# Fitting a helical minibinder to a Streptomyces peptidase inhibitor

This site on a Streptomyces peptidase inhibitor posed a mixed chemical problem. Its strands and loops placed hydrophobic side chains beside charged residues and exposed backbone, so a binder had to cover nonpolar surface without leaving buried polar groups unpaired.

Target sequence: MKFGTRRSVAVLAAGMGVFAASLSSAPAAQADSLGCPVAYVCFYSADGATTGYFQDITATWQTLSASRGAAAVFNARLRNGALLHFTNGATRCVRPGENRNDLRKIGTVDKIRIVTSDNC

Starting 90-residue minibinder: MSERFEEILRLITTFVERNITDPKLRREMLKLLRKIRKEGGKDNSEKIKKYIREVIRIARENMSPDDFSFIPLIFLLKQLLAEVERAEAQ

Computed backbone of the complex, before any changes:
Amino acid sequence: MKFGTRRSVAVLAAGMGVFAASLSSAPAAQADSLGCPVAYVCFYSADGATTGYFQDITATWQTLSASRGAAAVFNARLRNGALLHFTNGATRCVRPGENRNDLRKIGTVDKIRIVTSDNC
Amino acid sequence: MSERFEEILRLITTFVERNITDPKLRREMLKLLRKIRKEGGKDNSEKIKKYIREVIRIARENMSPDDFSFIPLIFLLKQLLAEVERAEAQ
């Protein structure tokens, strides 16, 4: 899902073409949008599909639902680390611009907290 | 070029610095990204698009499609290209 609307991330990596004029509001040209919007932290399933988008800096953990157990994460922010919690108690920091594809080797990710520090 | 162009370009640069581990590939990509920044200051859309497409080509030729760094990188590069095209239409 692209920003701020329904959270359905019916994300398709099909062609680009967007465009243009494209957007006479409703072109299908957005089909190749598997990515992570700038300023978000995004989770991916083992199939490469985006399962969740997070942007809020929070003092407490945000519990993952569709992104629980994700295979990968990308922090598309210019600032602010993403602190991840796993069901086994492990934590990991994903720095701005950093991609991790090893989450399932660590455990089942179940919470995220975007923090003010870049290095958590 | 626009503020959004600069933000996407900065994010791509940080991405390459942190996630592309092959030093030769990283250096080649960073060189092209610096050219994109230089041409962005001149609003030279045709050269900017040429260099963006070259980074995409290098990524496709040298990274596995199963590499989780590949998909985010390609998406960011396509967003940068789309931003250039949006600016041209204005």

All structures and binding outcomes here were computed, not measured.

The binder met the target through helices 1 and 4. Each mutant was made from, and compared with, the best design so far, called the incumbent. Substitutions always refer to the binder.

## R10L+L11A

In binder helix 1, Arg10 lay against target Leu78, and Leu11 against target Val38, Ala76 and Leu78. When R10L+L11A was introduced, predicted binding declined sharply. No reliable pose emerged. Alanine may have left the hydrophobic patch underfilled, although either substitution could have been responsible.

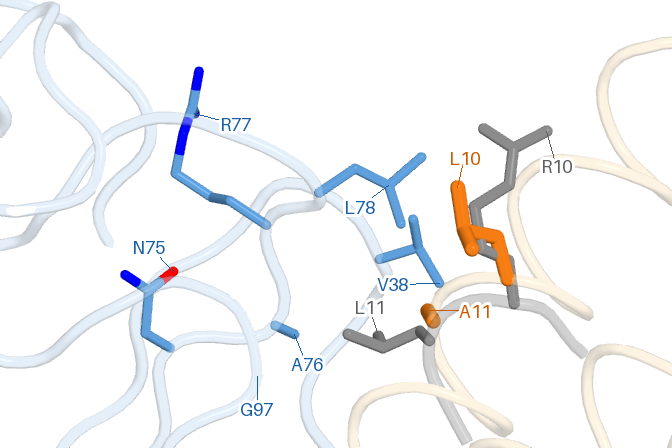
R10L+L11A near target Val38, Ala76 and Leu78, with old side chains gray, new ones orange and target residues blue. Only one of the repeated predictions is pictured each time, with dashes for its possible hydrogen bonds; the text goes by what most predictions agree on, which may be fewer bonds.

## R18H+S69T

Arg18 in binder helix 1 touched target Arg95, despite their like charges, and hydrogen-bonded to the backbone of target Pro96. Ser69 in helix 4 hydrogen-bonded to target Asn99. R18H+S69T was predicted to weaken binding. Both new residues only grazed the target, suggesting that neither reproduced the original hydrogen-bond geometry.

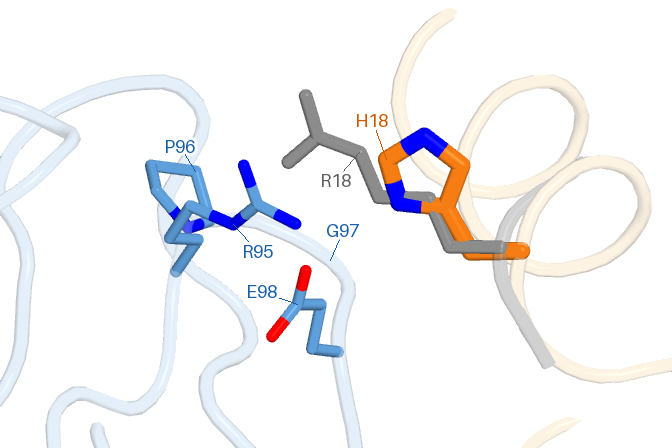
R18H near target Arg95, Pro96 and Glu98.

## F68Y+L76F

In binder helix 4, Phe68 contacted target Ala72 and Asn101 and made a backbone hydrogen bond with target Asn99, while Leu76 rested on target Phe74. The computed verdict on F68Y+L76F was strongly affinity-reducing. The complex could not be placed with confidence, so crowding by the larger side chains remained a guess.

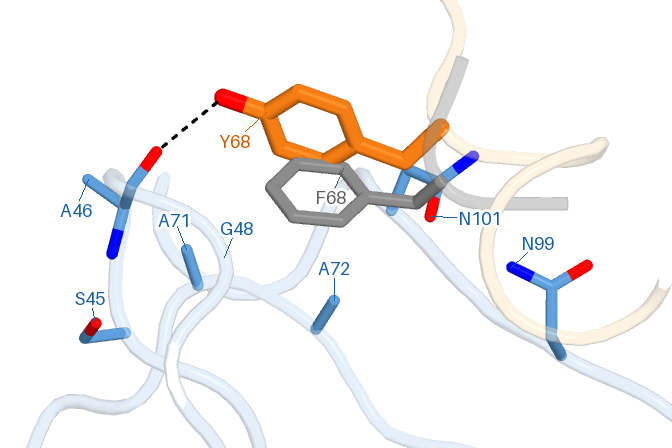
F68Y near target Ala72, Asn99 and Asn101.

## L11W+F75Y

Binder Leu11 occupied the patch around target Ala76, while Phe75 in helix 4 covered target Gly35 and Cys36. The predicted binding outlook for L11W+F75Y was strongly negative. There was no trustworthy pose to inspect. Tryptophan may have been too bulky for the space leucine filled.

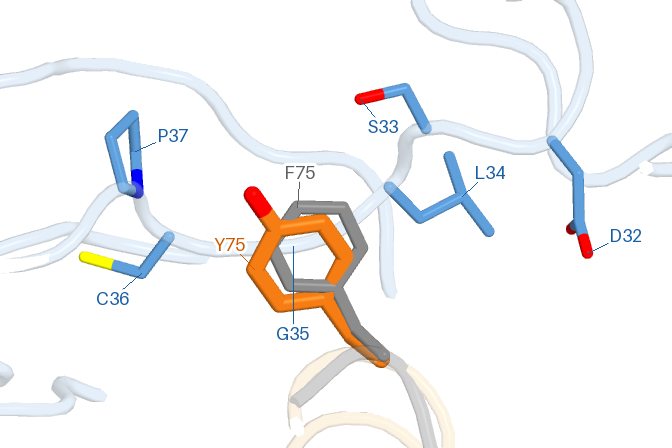
F75Y near target Leu34, Gly35 and Cys36, with the mutant laid onto the earlier pose.

## E7R+N19S

In binder helix 1, Glu7 touched target Leu78, and Asn19 hydrogen-bonded to the target backbone at Gly97 and Asn99. Put simply, E7R+N19S was expected to make the binder stick less tightly. Arginine still touched Leu78, but serine kept only the Asn99 bond, probably because a short hydroxyl side chain could not replace an amide.

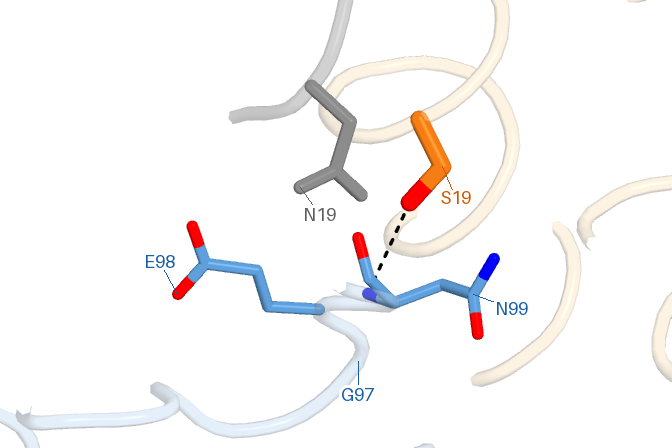
N19S near target Gly97, Glu98 and Asn99.

## R10E+G41E

Binder Arg10 leaned on target Leu78, whereas Gly41 in helix 2 had no lasting target contact. With R10E+G41E introduced, predicted binding improved, and this mutant became the incumbent. Binder Glu10 kept the Leu78 contact and formed a salt bridge with target Arg79, while Glu41 stayed off the interface. Charge pairing plausibly helped, but so might replacing a flexible glycine within a helix.

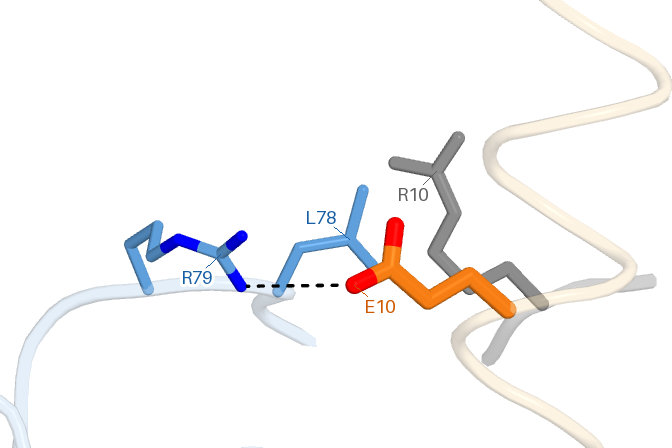
R10E near target Leu78 and Arg79.

## E7D+F15A

In binder helix 1, Glu7 contacted target Leu78 and Phe15 contacted target Phe74. In the computational screen, E7D+F15A was predicted to strengthen binding greatly, and both substitutions were carried forward. The pose shifted, with Asp7 still on Leu78 and Ala15 against target Phe74 and Gly97. Removing a large ring may have let the helix settle more comfortably, though neither substitution was tested alone.

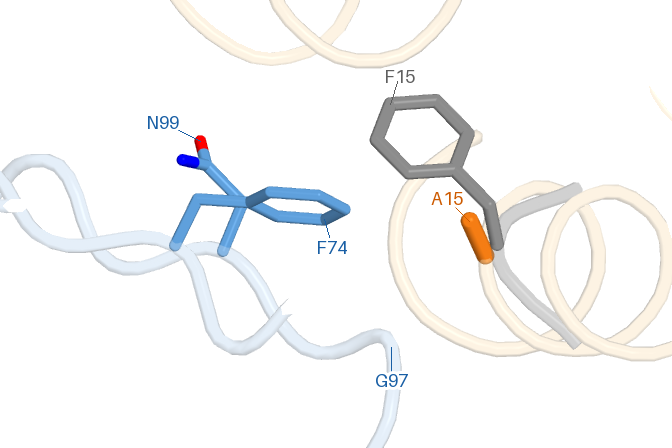
F15A near target Phe74, Gly97 and Asn99.

## D7H+L11V

Binder Asp7 touched target Leu78, and binder Leu11 now touched target Val38 and Ala76. The prediction classed D7H+L11V as affinity-reducing. Histidine additionally reached Val38 and valine reached Leu78, but the binder lost its Glu10 salt bridge and the packing of Arg18 against target Arg95. Shorter, β-branched valine may have fitted less well despite having more neighbours.

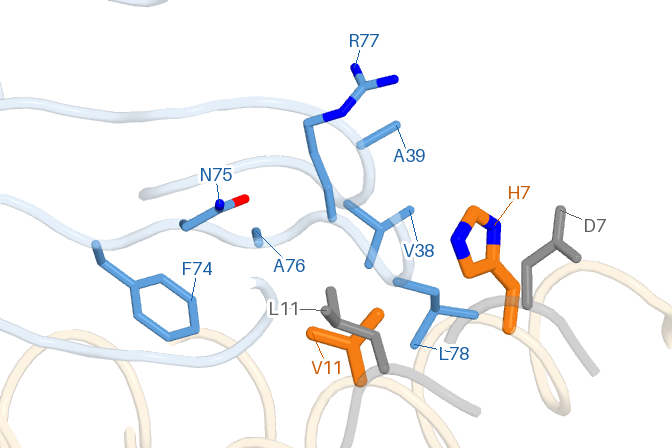
D7H+L11V near target Val38, Ala76 and Leu78.

## A59G+P72V

Ala59 in binder helix 3 made no persistent target contact, and Pro72 in helix 4 sat on target Phe74. The predicted outlook for A59G+P72V was positive, making it the incumbent. Valine kept that contact in a shifted pose. Binder Asn19 gained a hydrogen bond to target Asn99 and binder Phe68 reached target Phe3, although the Glu10 salt bridge disappeared. Replacing proline, which lacks a backbone NH, may have relaxed helix 4, but A59G could also have contributed.

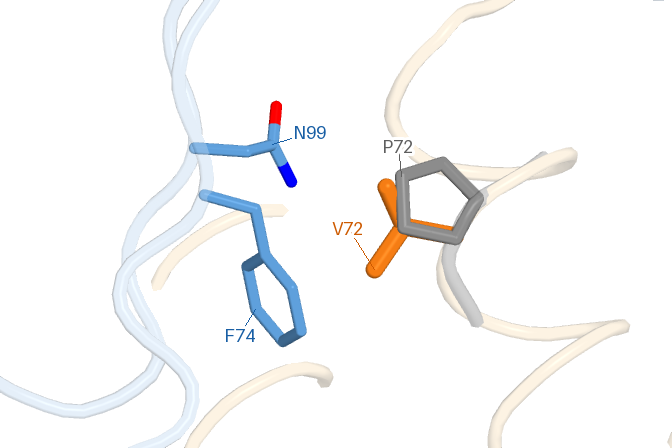
P72V near target Phe74 and Asn99, with the old binder laid onto the new pose.

## D7N+I71F

Binder Asp7 lay on target Leu78, and Ile71 in helix 4 on target Phe3. In short, D7N+I71F was expected to leave the binder sticking much as before, so the incumbent stayed. The pose moved, asparagine retained Leu78, and phenylalanine touched both Phe3 and target Tyr44. The extra aromatic contact brought no evident net benefit.

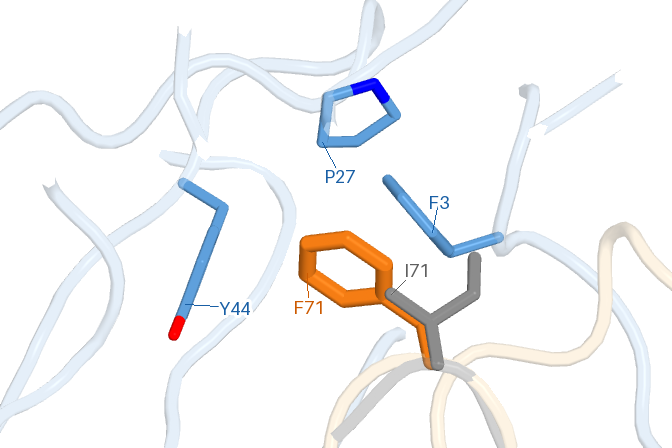
I71F near target Phe3 and Tyr44, with the old binder laid onto the new pose.

## N19Y+F75V

Binder Asn19 hydrogen-bonded to target Gly97 and Asn99, while binder Phe75 covered target Leu34 and Gly35. When N19Y+F75V entered the incumbent, modelled binding fell steeply. Valine kept both loop contacts, but tyrosine's only hydrogen bond was to the Asn99 backbone. In the altered pose, binder Phe68 and Ile71 left target Phe3. Losing the amide's bonding network probably contributed.

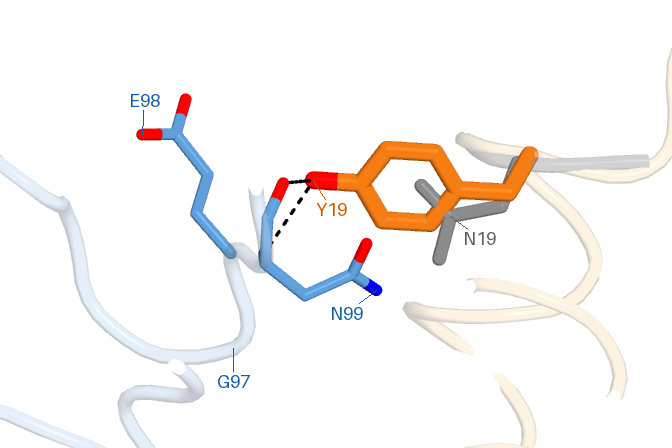
N19Y near target Gly97, Glu98 and Asn99, with the old binder laid onto the new pose.

## E10D+L11N

Binder Glu10 touched target Leu78, and binder Leu11 touched target Ala76. E10D+L11N was predicted to weaken binding greatly. Both new residues contacted Leu78, and asparagine hydrogen-bonded to the Ala76 backbone, but the binder moved and its Leu76 left target Phe74. The new bond may not have repaid the cost of stripping water from an amide in a hydrophobic patch.

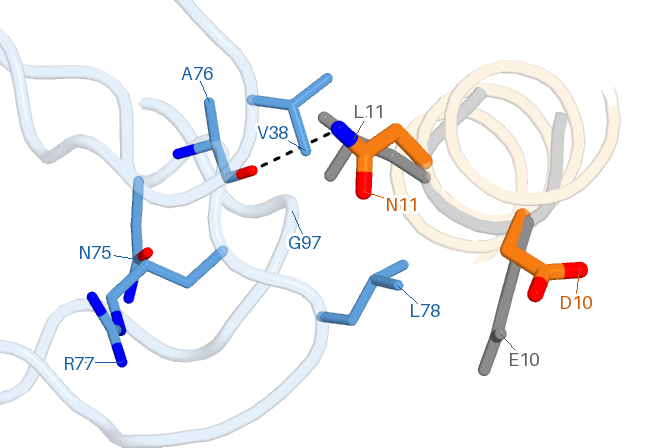
E10D+L11N near target Val38, Ala76 and Leu78.

## P65V+F75Y

Pro65, in a binder loop, just brushed target Phe3, and binder Phe75 rested on target Leu34 and Gly35. The computed verdict on P65V+F75Y was roughly affinity-neutral, and it was not kept. In a shifted pose, valine reached target Pro27, while tyrosine added target Ala31 and Cys36, hydrogen-bonding to the latter's backbone. This tolerance pointed toward tryptophan as the problem in L11W+F75Y, although the incumbent had since changed.

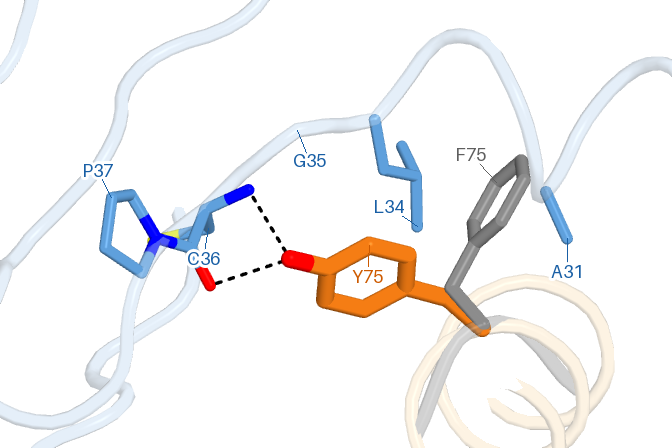
F75Y near target Ala31, Leu34, Gly35 and Cys36, with the old binder laid onto the new pose.

## D7E+F68Y

Binder Asp7 touched target Leu78, while binder Phe68 nestled among target Phe3, Tyr44, Ala72, Val73 and Asn99 through Asn101. The predicted outlook for D7E+F68Y was negative. Glutamate kept Leu78, and the binder's Glu10 salt bridge returned as the pose changed. Tyrosine exchanged target Val73 and Arg100 for Phe74. Its hydroxyl may have disturbed a close fit, though the longer acid at position 7 could have shared the blame.

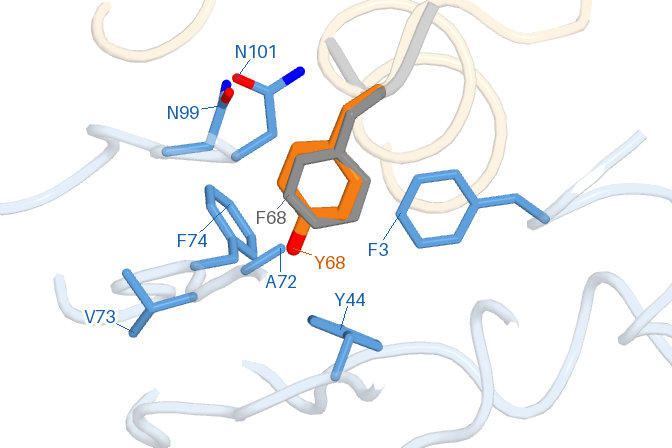
F68Y near target Phe3, Tyr44, Val73 and Phe74.

## L76I+K78D

In binder helix 4, Leu76 contacted target Phe74, and Lys78 lay along target Pro27 and Ala28. Put simply, L76I+K78D was predicted to stick about as tightly as the incumbent, which remained. Isoleucine kept Phe74, aspartate made no stable contact, and binder Phe68 and Ile71 shifted off target Phe3. The lost contacts therefore seemed dispensable here.

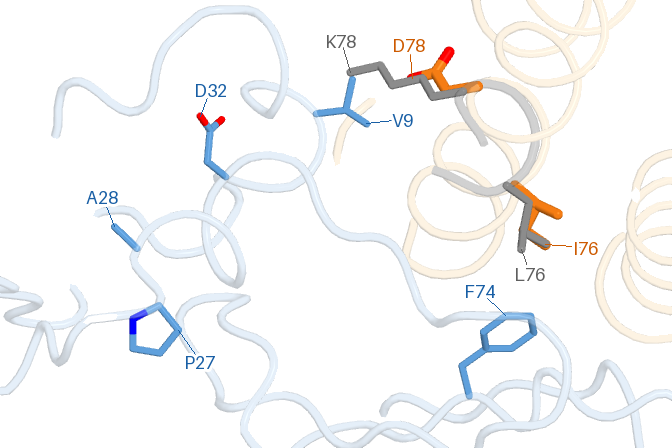
L76I+K78D near target Pro27, Ala28 and Phe74.

## N19F+F75W

Binder Asn19 held the target strand at Gly97 and Asn99, and binder Phe75 lay over target Leu34 and Gly35. When N19F+F75W was introduced, predicted binding declined sharply. The binder repositioned, with tryptophan adding target Cys36 and phenylalanine touching target Arg95, Gly97 and Glu98 without hydrogen bonds. As with serine and tyrosine at position 19, the missing amide was a likely cause.

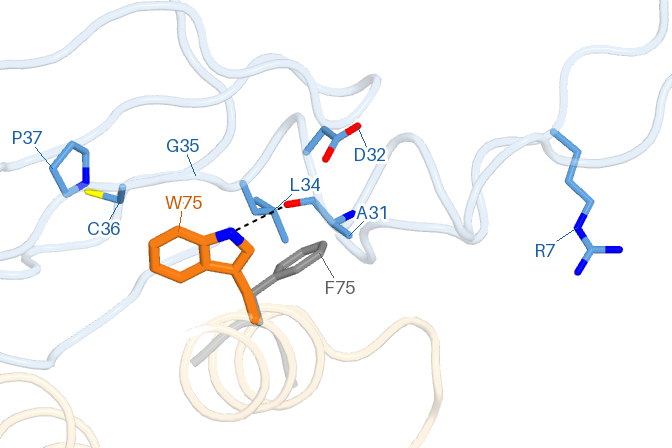
F75W near target Leu34, Gly35 and Cys36.

## The final design

The best design overall carried R10E+G41E, E7D+F15A and A59G+P72V. It had a confidently modelled interface and was predicted to bind far better than the starting design.

Final sequence: MSERFEDILELITTAVERNITDPKLRREMLKLLRKIRKEGEKDNSEKIKKYIREVIRIGRENMSPDDFSFIVLIFLLKQLLAEVERAEAQ

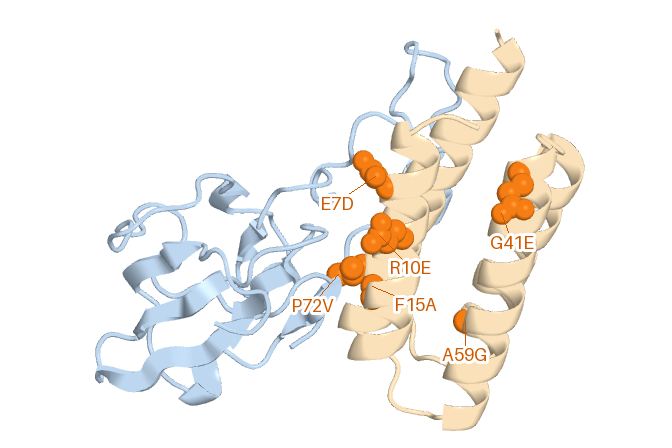
The final complex, with the target pale blue, the binder pale orange and side chains differing from the start as orange spheres.

## What this target wanted

Because substitutions came in pairs, preferences at single positions remained inferences. On binder helix 1, the predictions favored leucine at 11 against target Ala76, with Arg18 and Asn19 hydrogen-bonding to the backbone at target Pro96, Gly97 and Asn99. They also favored small alanine at 15 together with aspartate at 7, and glutamate at 10 beside target Leu78, although its salt bridge was not essential.

On binder helix 4, the predictions favored phenylalanine at 68 in the cluster around target Tyr44, aliphatic residues at 72 and 76 over target Phe74, and serine at 69 bonding to target Asn99. Phenylalanine or tyrosine at 75 suited the loop around target Gly35.

The changes to avoid, by these predictions, were shrinking, enlarging or adding polarity to binder Leu11, adding a hydroxyl to Phe68, and giving up the hydrogen bonds of Arg18, Asn19 and Ser69.